An arginine on one of the target's loops carries a positive charge into a patch otherwise rich in aromatic rings and prolines. The target is the beta subunit of a C-deglycosylation enzyme from Micrococcales, or possibly one domain of it, and the binder is a helical miniprotein of 69 residues. Nothing here is measured in a lab: the structures are computed, and each outcome is judged by how a prediction model scores the interface.

Target sequence: MLASQIIEPGTLVATNDRVSVSVRMPWYRSLPLSSLTGIALSIDGVDVPRESITWKTTDGGSYLLDELAPRHDKWWFVLDSARIEGDLPDLPHGTEYEVHVHIGLHIPYLPVGEGFITIEEQDKKTMEMQMAL

Starting binder: GSARELRVYMRFYRNNFDQYVGELRYYNRLVAEGGPDSPKAREELEHVNDARSMTEGFRAKVERLKAQQ

Predicted complex (target, then binder):
Amino acid sequence: MLASQIIEPGTLVATNDRVSVSVRMPWYRSLPLSSLTGIALSIDGVDVPRESITWKTTDGGSYLLDELAPRHDKWWFVLDSARIEGDLPDLPHGTEYEVHVHIGLHIPYLPVGEGFITIEEQDKKTMEMQMAL
Amino acid sequence: GSARELRVYMRFYRNNFDQYVGELRYYNRLVAEGGPDSPKAREELEHVNDARSMTEGFRAKVERLKAQQ
């Protein structure tokens, strides 16, 4: 388990009743977006609704979680951050919140039985809510 | 049966080929950013070569299974 290496510090932002945070690949090699098997985000224990979560890539792509499975052509590269964003009533800036992220990954090149290895990673970080500009 | 086994290994081949394509795209970006001798590019080349080797291994297995049909 590679806890504590997913959430990028200082990247928690809230605006327009959406919250977002940047995440880094918790695996040593890059993977296609179709490898994402599960994503959860919570702020101070309050879950962001799964159906509201979007995955945003550095090239400007934006995908609902249910749109990820066929995306073999878009990639989360090891050195690139992605943003996870979803619905949450705006919280005060300038105070600290505990961010909790869960990410499930299918490792499409590591066979086990008739399928592939799947990993589940999580991270928690406390950080200040930043003001969106 | 052997038909089921062939379908499984075809899936392994396809997924490893897709991995090779992605690793190669990333490697080319790293070379463009820092040159072929940069530490990041050198490390990623290892991933490219591994993915190529895995893909060839599964392709050979698929061909062997097809010959048994």
């Amino acid at each position: 388990m590679l806890a504590s290496q997913i959430i990028e510090p200082g990247t928690l932002v809230a605006t327009n009743d959406r919250v977002s945070v940047s995440v880094r690949m918790p695996w040593y090699r890059s993977l296609p977006l179709s490898s994402l098997t599960g994503i959860a985000l919570s702020i101070d224990g309050v879950d962001v609704p799964r159906e509201s979560i979007t995955w945003k890539t550095t090239d400007g792509g934006s995908y609902l979680l249910d749109e990820l499975a066929p995306r073999h052509d878009k990639w989360w590269f090891v050195l690139d951050s992605a943003r996870i964003e979803g619905d949450l009533p705006d919280l005060p800036h300038g105070t600290e919140y505990e961010v909790h992220v869960h990410i499930g990954l299918h490792i499409p090149y590591l066979p086990v039985g008739e399928g592939f290895i799947t990993i589940e990673e999580q991270d928690k970080k406390t950080m200040e809510m930043q003001m969106a500009l | 049966g052997s038909a089921r086994e062939l379908r499984v290994y075809m899936r392994f081949y396809r997924n490893n080929f897709d991995q090779y394509v992605g690793e190669l795209r990333y490697y080319n970006r790293l070379v463009a950013e820092g040159g072929p001798d940069s530490p990041k590019a050198r490390e990623e080349l290892e991933h490219v070569n591994d993915a190529r080797s895995m893909t060839e291994g599964f392709r050979a297995k698929v061909e062997r299974l097809k010959a048994q049909q």

That arginine is the target's R29. The binder's first helix runs from the target's E114, past P108, Y109 and W75, to F77, L79 and D80, while its second helix also meets the target's R29. Each round makes a swap in the baseline, the best design so far.

Round one is R29L. The binder has an R29 of its own, which forms a salt bridge with the target's D80. The swap is predicted to diminish binding sharply. No reliable pose emerges for the variant, so its contacts are unknown, but leucine cannot pair with an aspartate, and that lost charge pair is the likely cost.

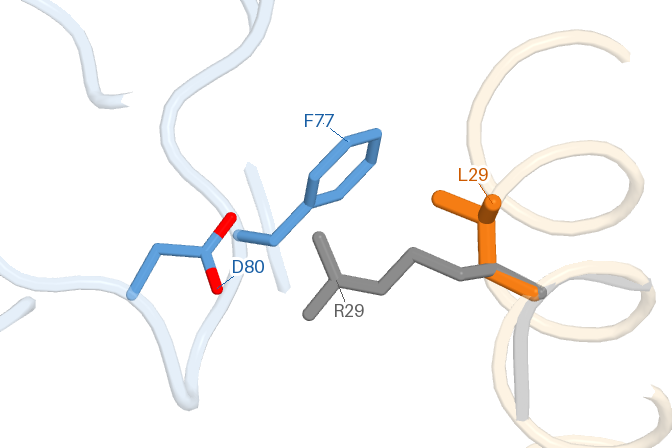
R29L near the target's F77 and D80, laid onto the earlier pose, with the old side chain gray, the new one orange and target residues blue. Dashes in these pictures mark polar contacts in a single prediction; a bond that most other predictions lack is treated as absent in the text.

Round two tries Y26E. The tyrosine rests against the target's F77 and L79 and hydrogen-bonds to the backbone of L79. Predicted affinity decreases steeply. Glutamate still touches F77 but loses L79, and the binder's N15 slips off the target's P108. A shorter, charged side chain seems a poor substitute for a ring on this greasy surface.

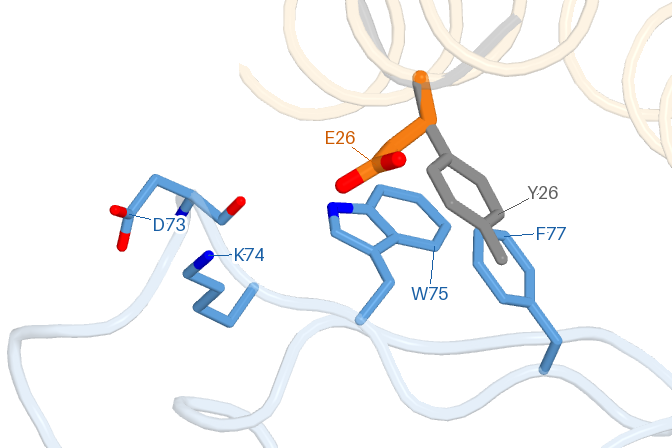
Y26E with the target's D73, K74, W75 and F77, the old binder overlaid on the new pose.

Near the start of the first helix, R4Y replaces an arginine that pairs with the target's E114. This variant is predicted to bind far worse. The model cannot place it with confidence. Tyrosine has no positive charge to offer the glutamate, which suggests that the salt bridge helps hold this end of the helix.

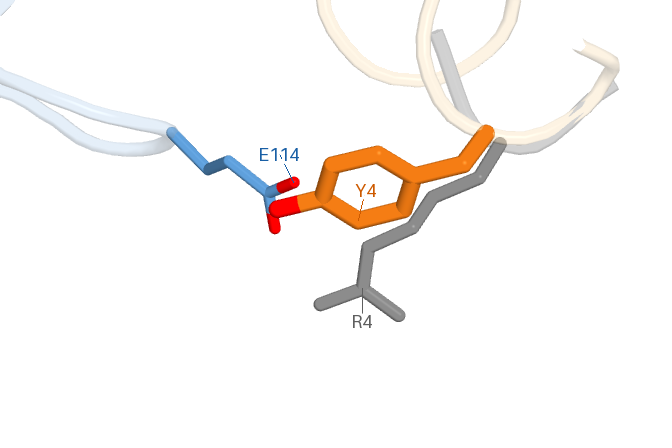
R4Y and the target's E114, with the variant laid onto the earlier pose.

L30Y changes a leucine that only grazes the target's L79. By the score, the result is greatly inferior. Again there is no dependable pose. The larger ring might crowd the target or disturb the binder's own packing, but so faint an original contact does not explain the loss.

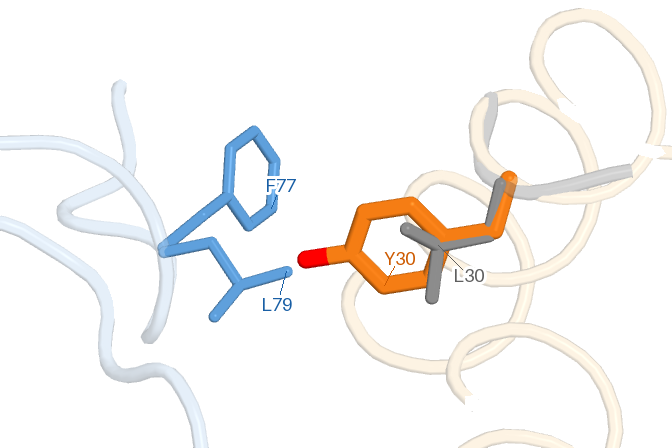
L30Y beside the target's F77 and L79, superimposed on the earlier pose.

Round five, E23Y, alters a glutamate that forms a salt bridge with the target's R29. It is predicted to impair binding. The tyrosine lies against that arginine and the target's W75, while the binder's F12 loses touch with E114. The new packing apparently falls short of repaying the lost charge pair.

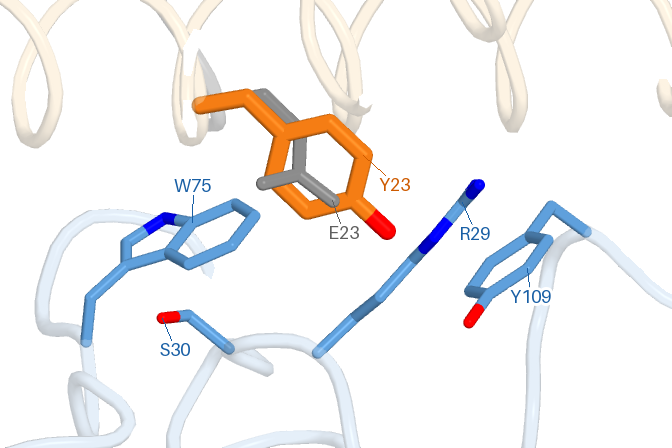
E23Y among the target's R29, S30, W75 and Y109.

Next comes Q19F. In the middle of the interface, the glutamine sits against the target's W75 and Y109 and hydrogen-bonds to the backbone of S30. Predicted affinity decreases by a wide margin, and the variant finds no convincing pose. Aromatic neighbors might seem to invite another ring, but phenylalanine is bulkier and cannot make the hydrogen bond, and either could matter.

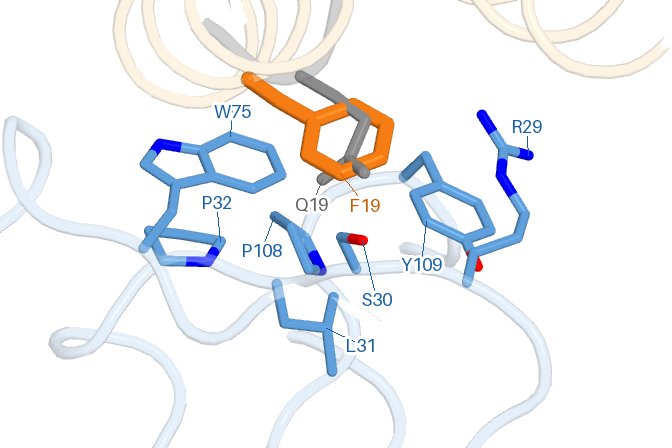
Q19F with the target's R29, S30, L31, P32, W75, P108 and Y109.

G22N puts a side chain on a glycine that barely reaches the target's W75 and F77. The swap is predicted to boost binding, and it joins the baseline. Asparagine now packs against W75. Elsewhere, the binder's R4 adds packing on E114, while its F12 lets go of E114 and its N15 leaves F116. Filling the space beside the tryptophan is a plausible source of the gain, and replacing glycine may also steady the helix.

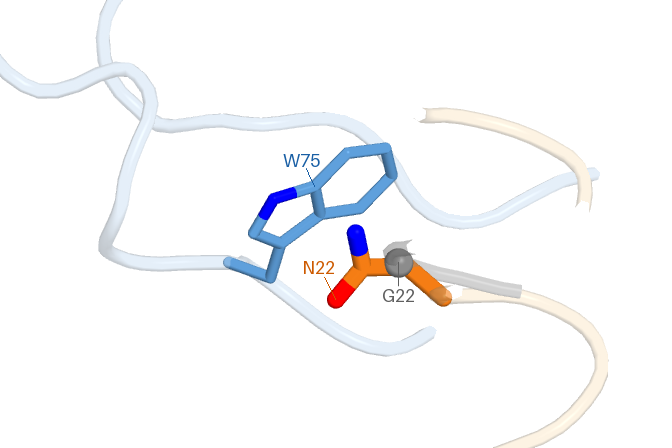
G22N next to the target's W75.

Round eight is Q19K, at the glutamine that links the target's S30 backbone with W75 and Y109. The variant is predicted to bind much worse. Lysine keeps the aromatic contacts but loses the hydrogen bond, and it brings a positive charge close to the target's R29. The salt bridge from the binder's E23 to that arginine disappears too. Repulsion probably contributes, though what lysine and phenylalanine share is the loss of glutamine's amide.

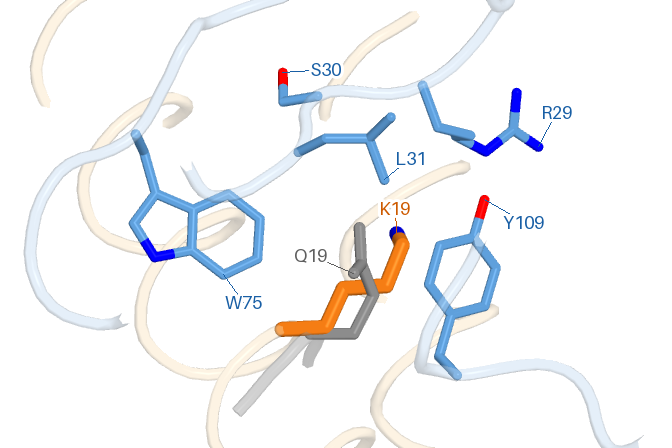
Q19K amid the target's R29, S30, L31, W75 and Y109.

N15A trims an asparagine that, in the current baseline, touches the target's P108 and hydrogen-bonds to its backbone. Predicted affinity increases, so the baseline becomes G22N+N15A. Alanine keeps the packing on P108 without the hydrogen bond. A methyl group may suit the nonpolar proline ring better than an amide does, and alanine's strong preference for helices could help as well.

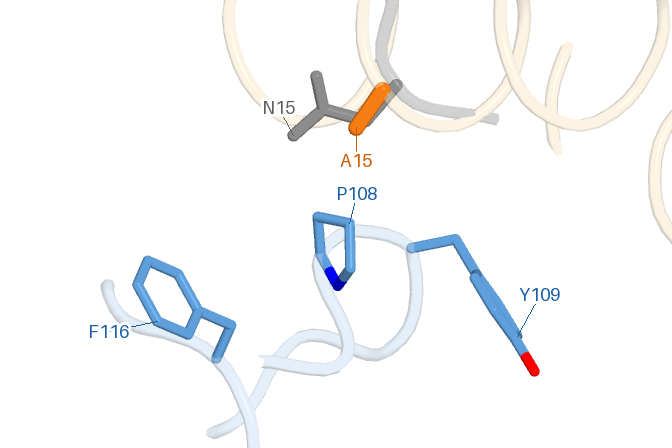
N15A facing the target's P108, Y109 and F116.

Round ten brings Y26R. The tyrosine now covers the target's F77, V78 and L79, still with its hydrogen bond to the L79 backbone. The change is predicted to impair binding severely. No trustworthy pose results, even though the target's D80 is a nearby potential partner for arginine. With both charges faring badly here, the patch appears to favor a broad, neutral ring.

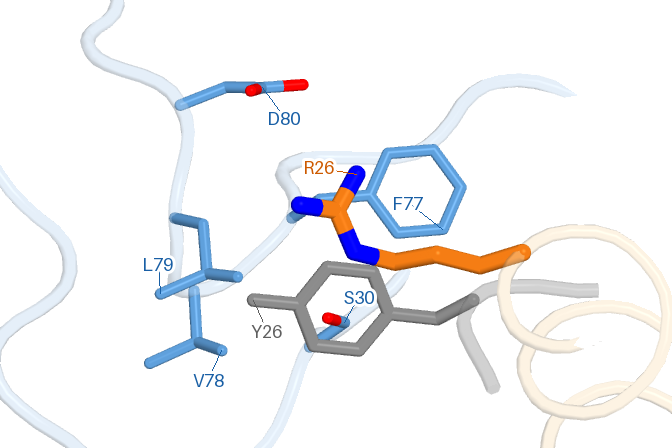
Y26R near the target's S30, F77, V78, L79 and D80.

On the second helix, A51L enlarges an alanine that just brushes the target's R29. The score rates this design as far inferior. Yet leucine reaches the target's Y109, the binder's A15 picks up F116, and its E23 adds packing on the target's R29. These contacts do not account for the drop, and they show that touching more of the target need not improve a prediction.

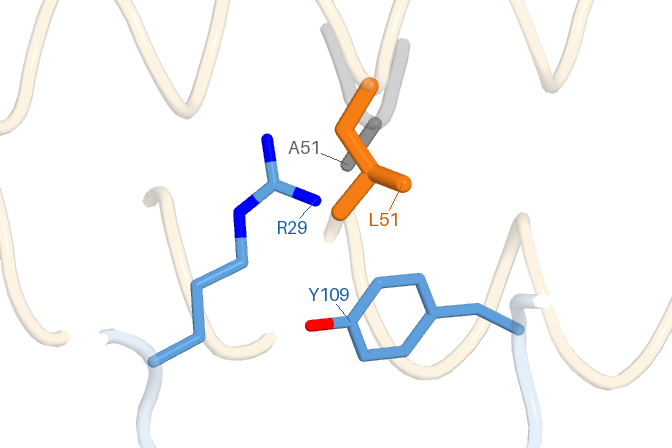
A51L with the target's R29 and Y109.

R25F swaps an arginine that has only glancing contact with the target's F77. Predicted affinity is essentially unchanged, and the baseline stays. Phenylalanine does settle against F77, but a contact at the rim of the site may be too exposed to add much.

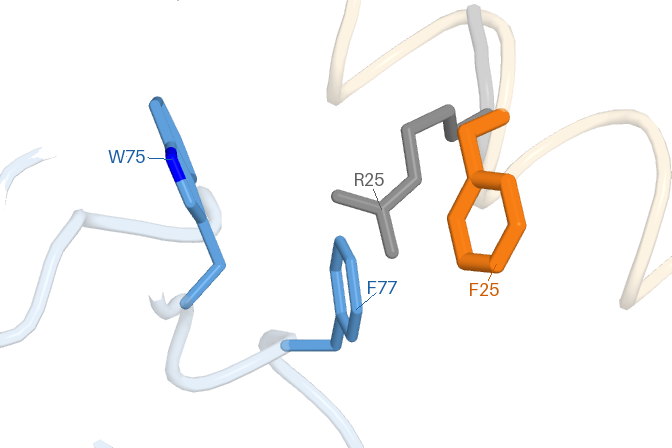
R25F alongside the target's W75 and F77.

Round thirteen makes N49R, at a second-helix position with no lasting contact to the target. The variant is predicted to bind about as well as the baseline and is not kept. Arginine finds no steady partner either, which probably explains the indifference.

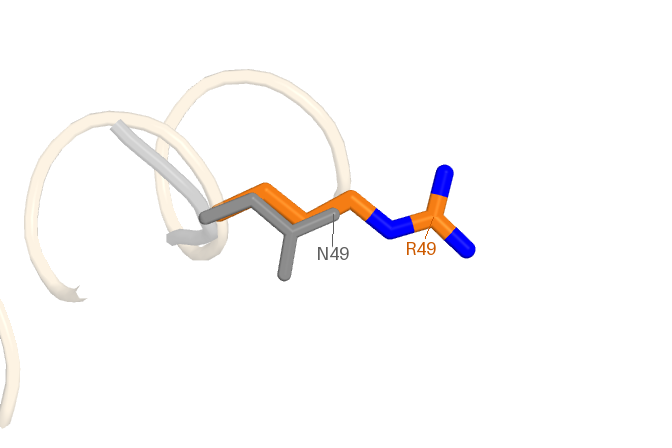
N49R, with no target residue close enough to be drawn.

E23D shortens the acid that pairs with the target's R29. By the score the two designs are roughly level, so glutamate remains. Aspartate preserves the salt bridge, although the binder's N16 loses its hydrogen bond to the target's Y109 backbone and its F58 leaves P111. The charge seems to count for more than the exact reach.

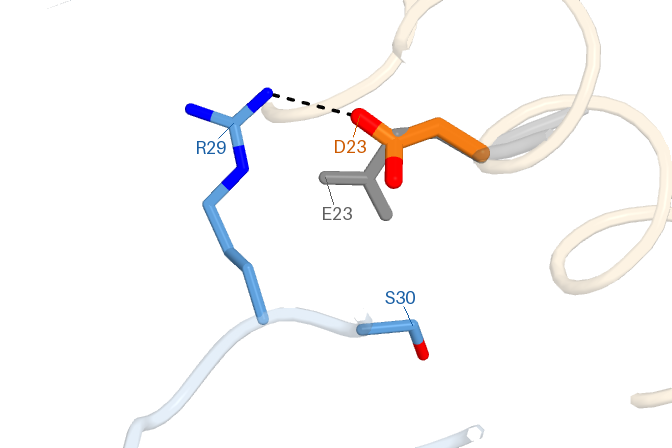
E23D by the target's R29 and S30.

E23L puts a hydrocarbon side chain in place of the same salt-bridging glutamate. It is predicted to diminish binding greatly. Leucine leans on the target's R29 but cannot balance its charge, and a backbone hydrogen bond between the binder's H47 and that arginine is lost. Set beside the aspartate result, this points to the negative charge as the valuable feature.

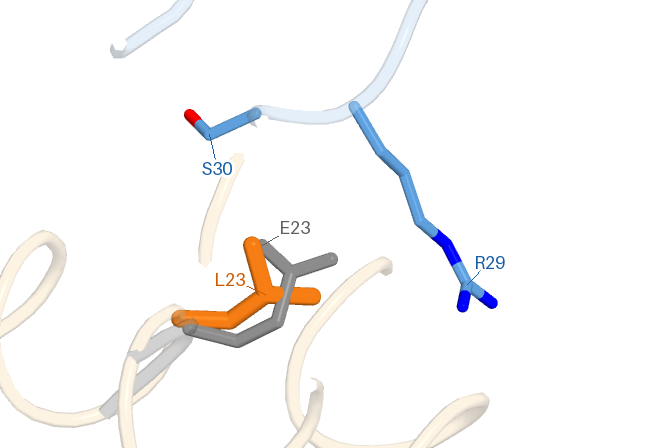
E23L against the target's R29 and S30.

Round sixteen repeats E23Y, now on the G22N+N15A baseline, where the glutamate still pairs with the target's R29. Predicted affinity decreases heavily, a larger setback than on the starting design. The tyrosine packs against the target's R29 and S30 and hydrogen-bonds to both, the latter through its backbone. The binder's F12 gains the target's L110, but its H47 again loses the backbone hydrogen bond. Even well-placed neutral contacts seem unable to stand in for an acid.

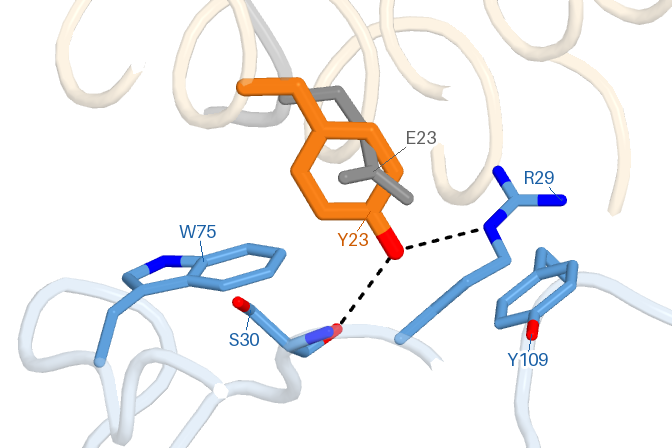
E23Y on the updated baseline, with the target's R29, S30, W75 and Y109.

N22Q adds a methylene to the asparagine resting on the target's W75. The design is predicted to bind far worse. Glutamine still meets W75, but the binder's R11 and N16 lose their hydrogen bonds to the backbones of E114 and Y109, and its E23 no longer pairs with the target's R29. The extra length may nudge the whole helix out of position, implying a space that glycine underfills and glutamine overfills.

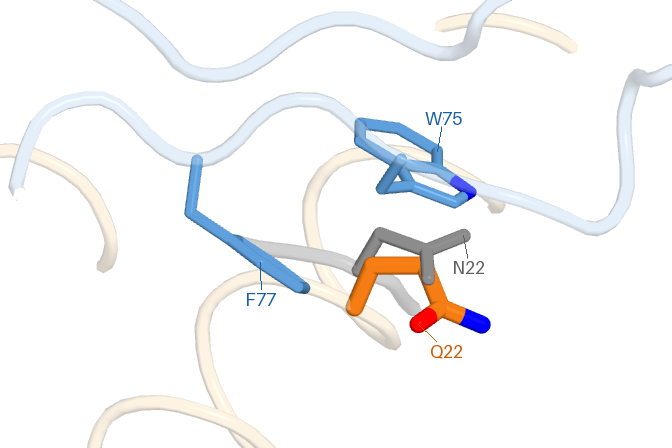
N22Q beside the target's W75 and F77.

Round eighteen is R4Q, at the arginine paired with the target's E114. It is predicted to impair binding drastically. Glutamine makes no steady contact, the binder's V8 and R11 also release E114, and its A15 leaves P108. New contacts farther along, from Q19 to the target's R29, E23 to S30 and Y26 to D80, do not compensate. As with tyrosine, losing the positive charge seems to loosen this end of the helix.

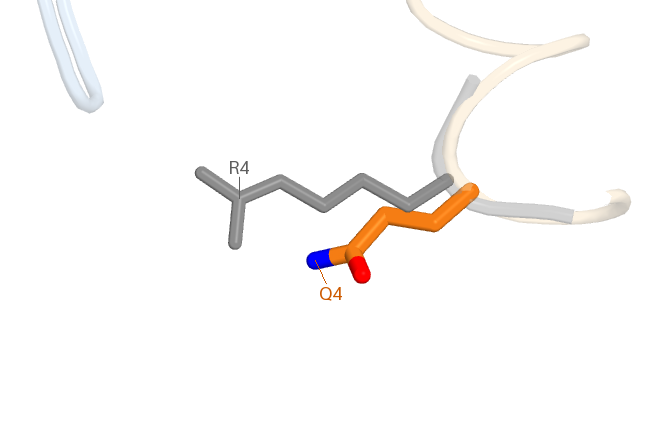
R4Q, with the old binder overlaid on the new pose and no target residue near enough to show.

The best design overall is G22N+N15A. It is predicted to bind far better than the starting binder, and its modelled interface is a confident one.

Final binder: GSARELRVYMRFYRANFDQYVNELRYYNRLVAEGGPDSPKAREELEHVNDARSMTEGFRAKVERLKAQQ

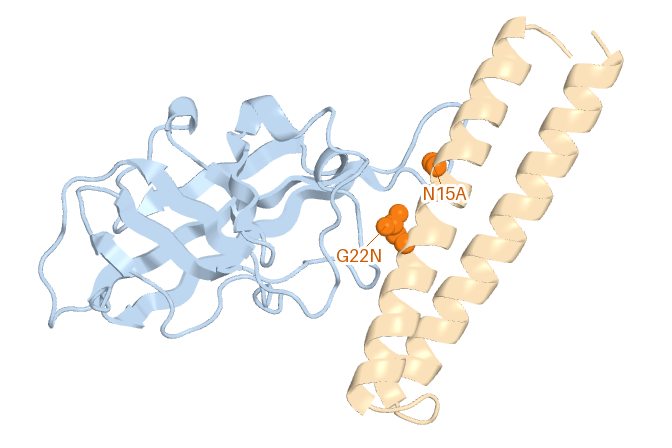
The final complex, with the target pale blue, the binder pale orange and the side chains changed by G22N+N15A as orange spheres.

For this target, the predictions favor a helix with matching charges at both ends and in the middle: arginine at binder position 4 for the target's E114, glutamate or aspartate at 23 for the target's R29, and arginine at 29 for the target's D80. Between them, they favor glutamine at 19, reaching the S30 backbone beside W75 and Y109, and tyrosine at 26, lying over F77, V78 and L79. Compact side chains do best at 15 and 22, with alanine against P108 and asparagine against W75. The binder's V8, R11, F12, N16, K40, H47 and F58 complete the modelled interface, though none is tested by a swap.

The predictions argue against neutralizing any of those charged positions, putting a charge at 26, placing a ring or a positive charge at 19, or adding bulk at 30, at 51 or beyond asparagine at 22. The swaps at 25 and 49 make little difference. Throughout, extra packing is not predicted to make up for a lost salt bridge.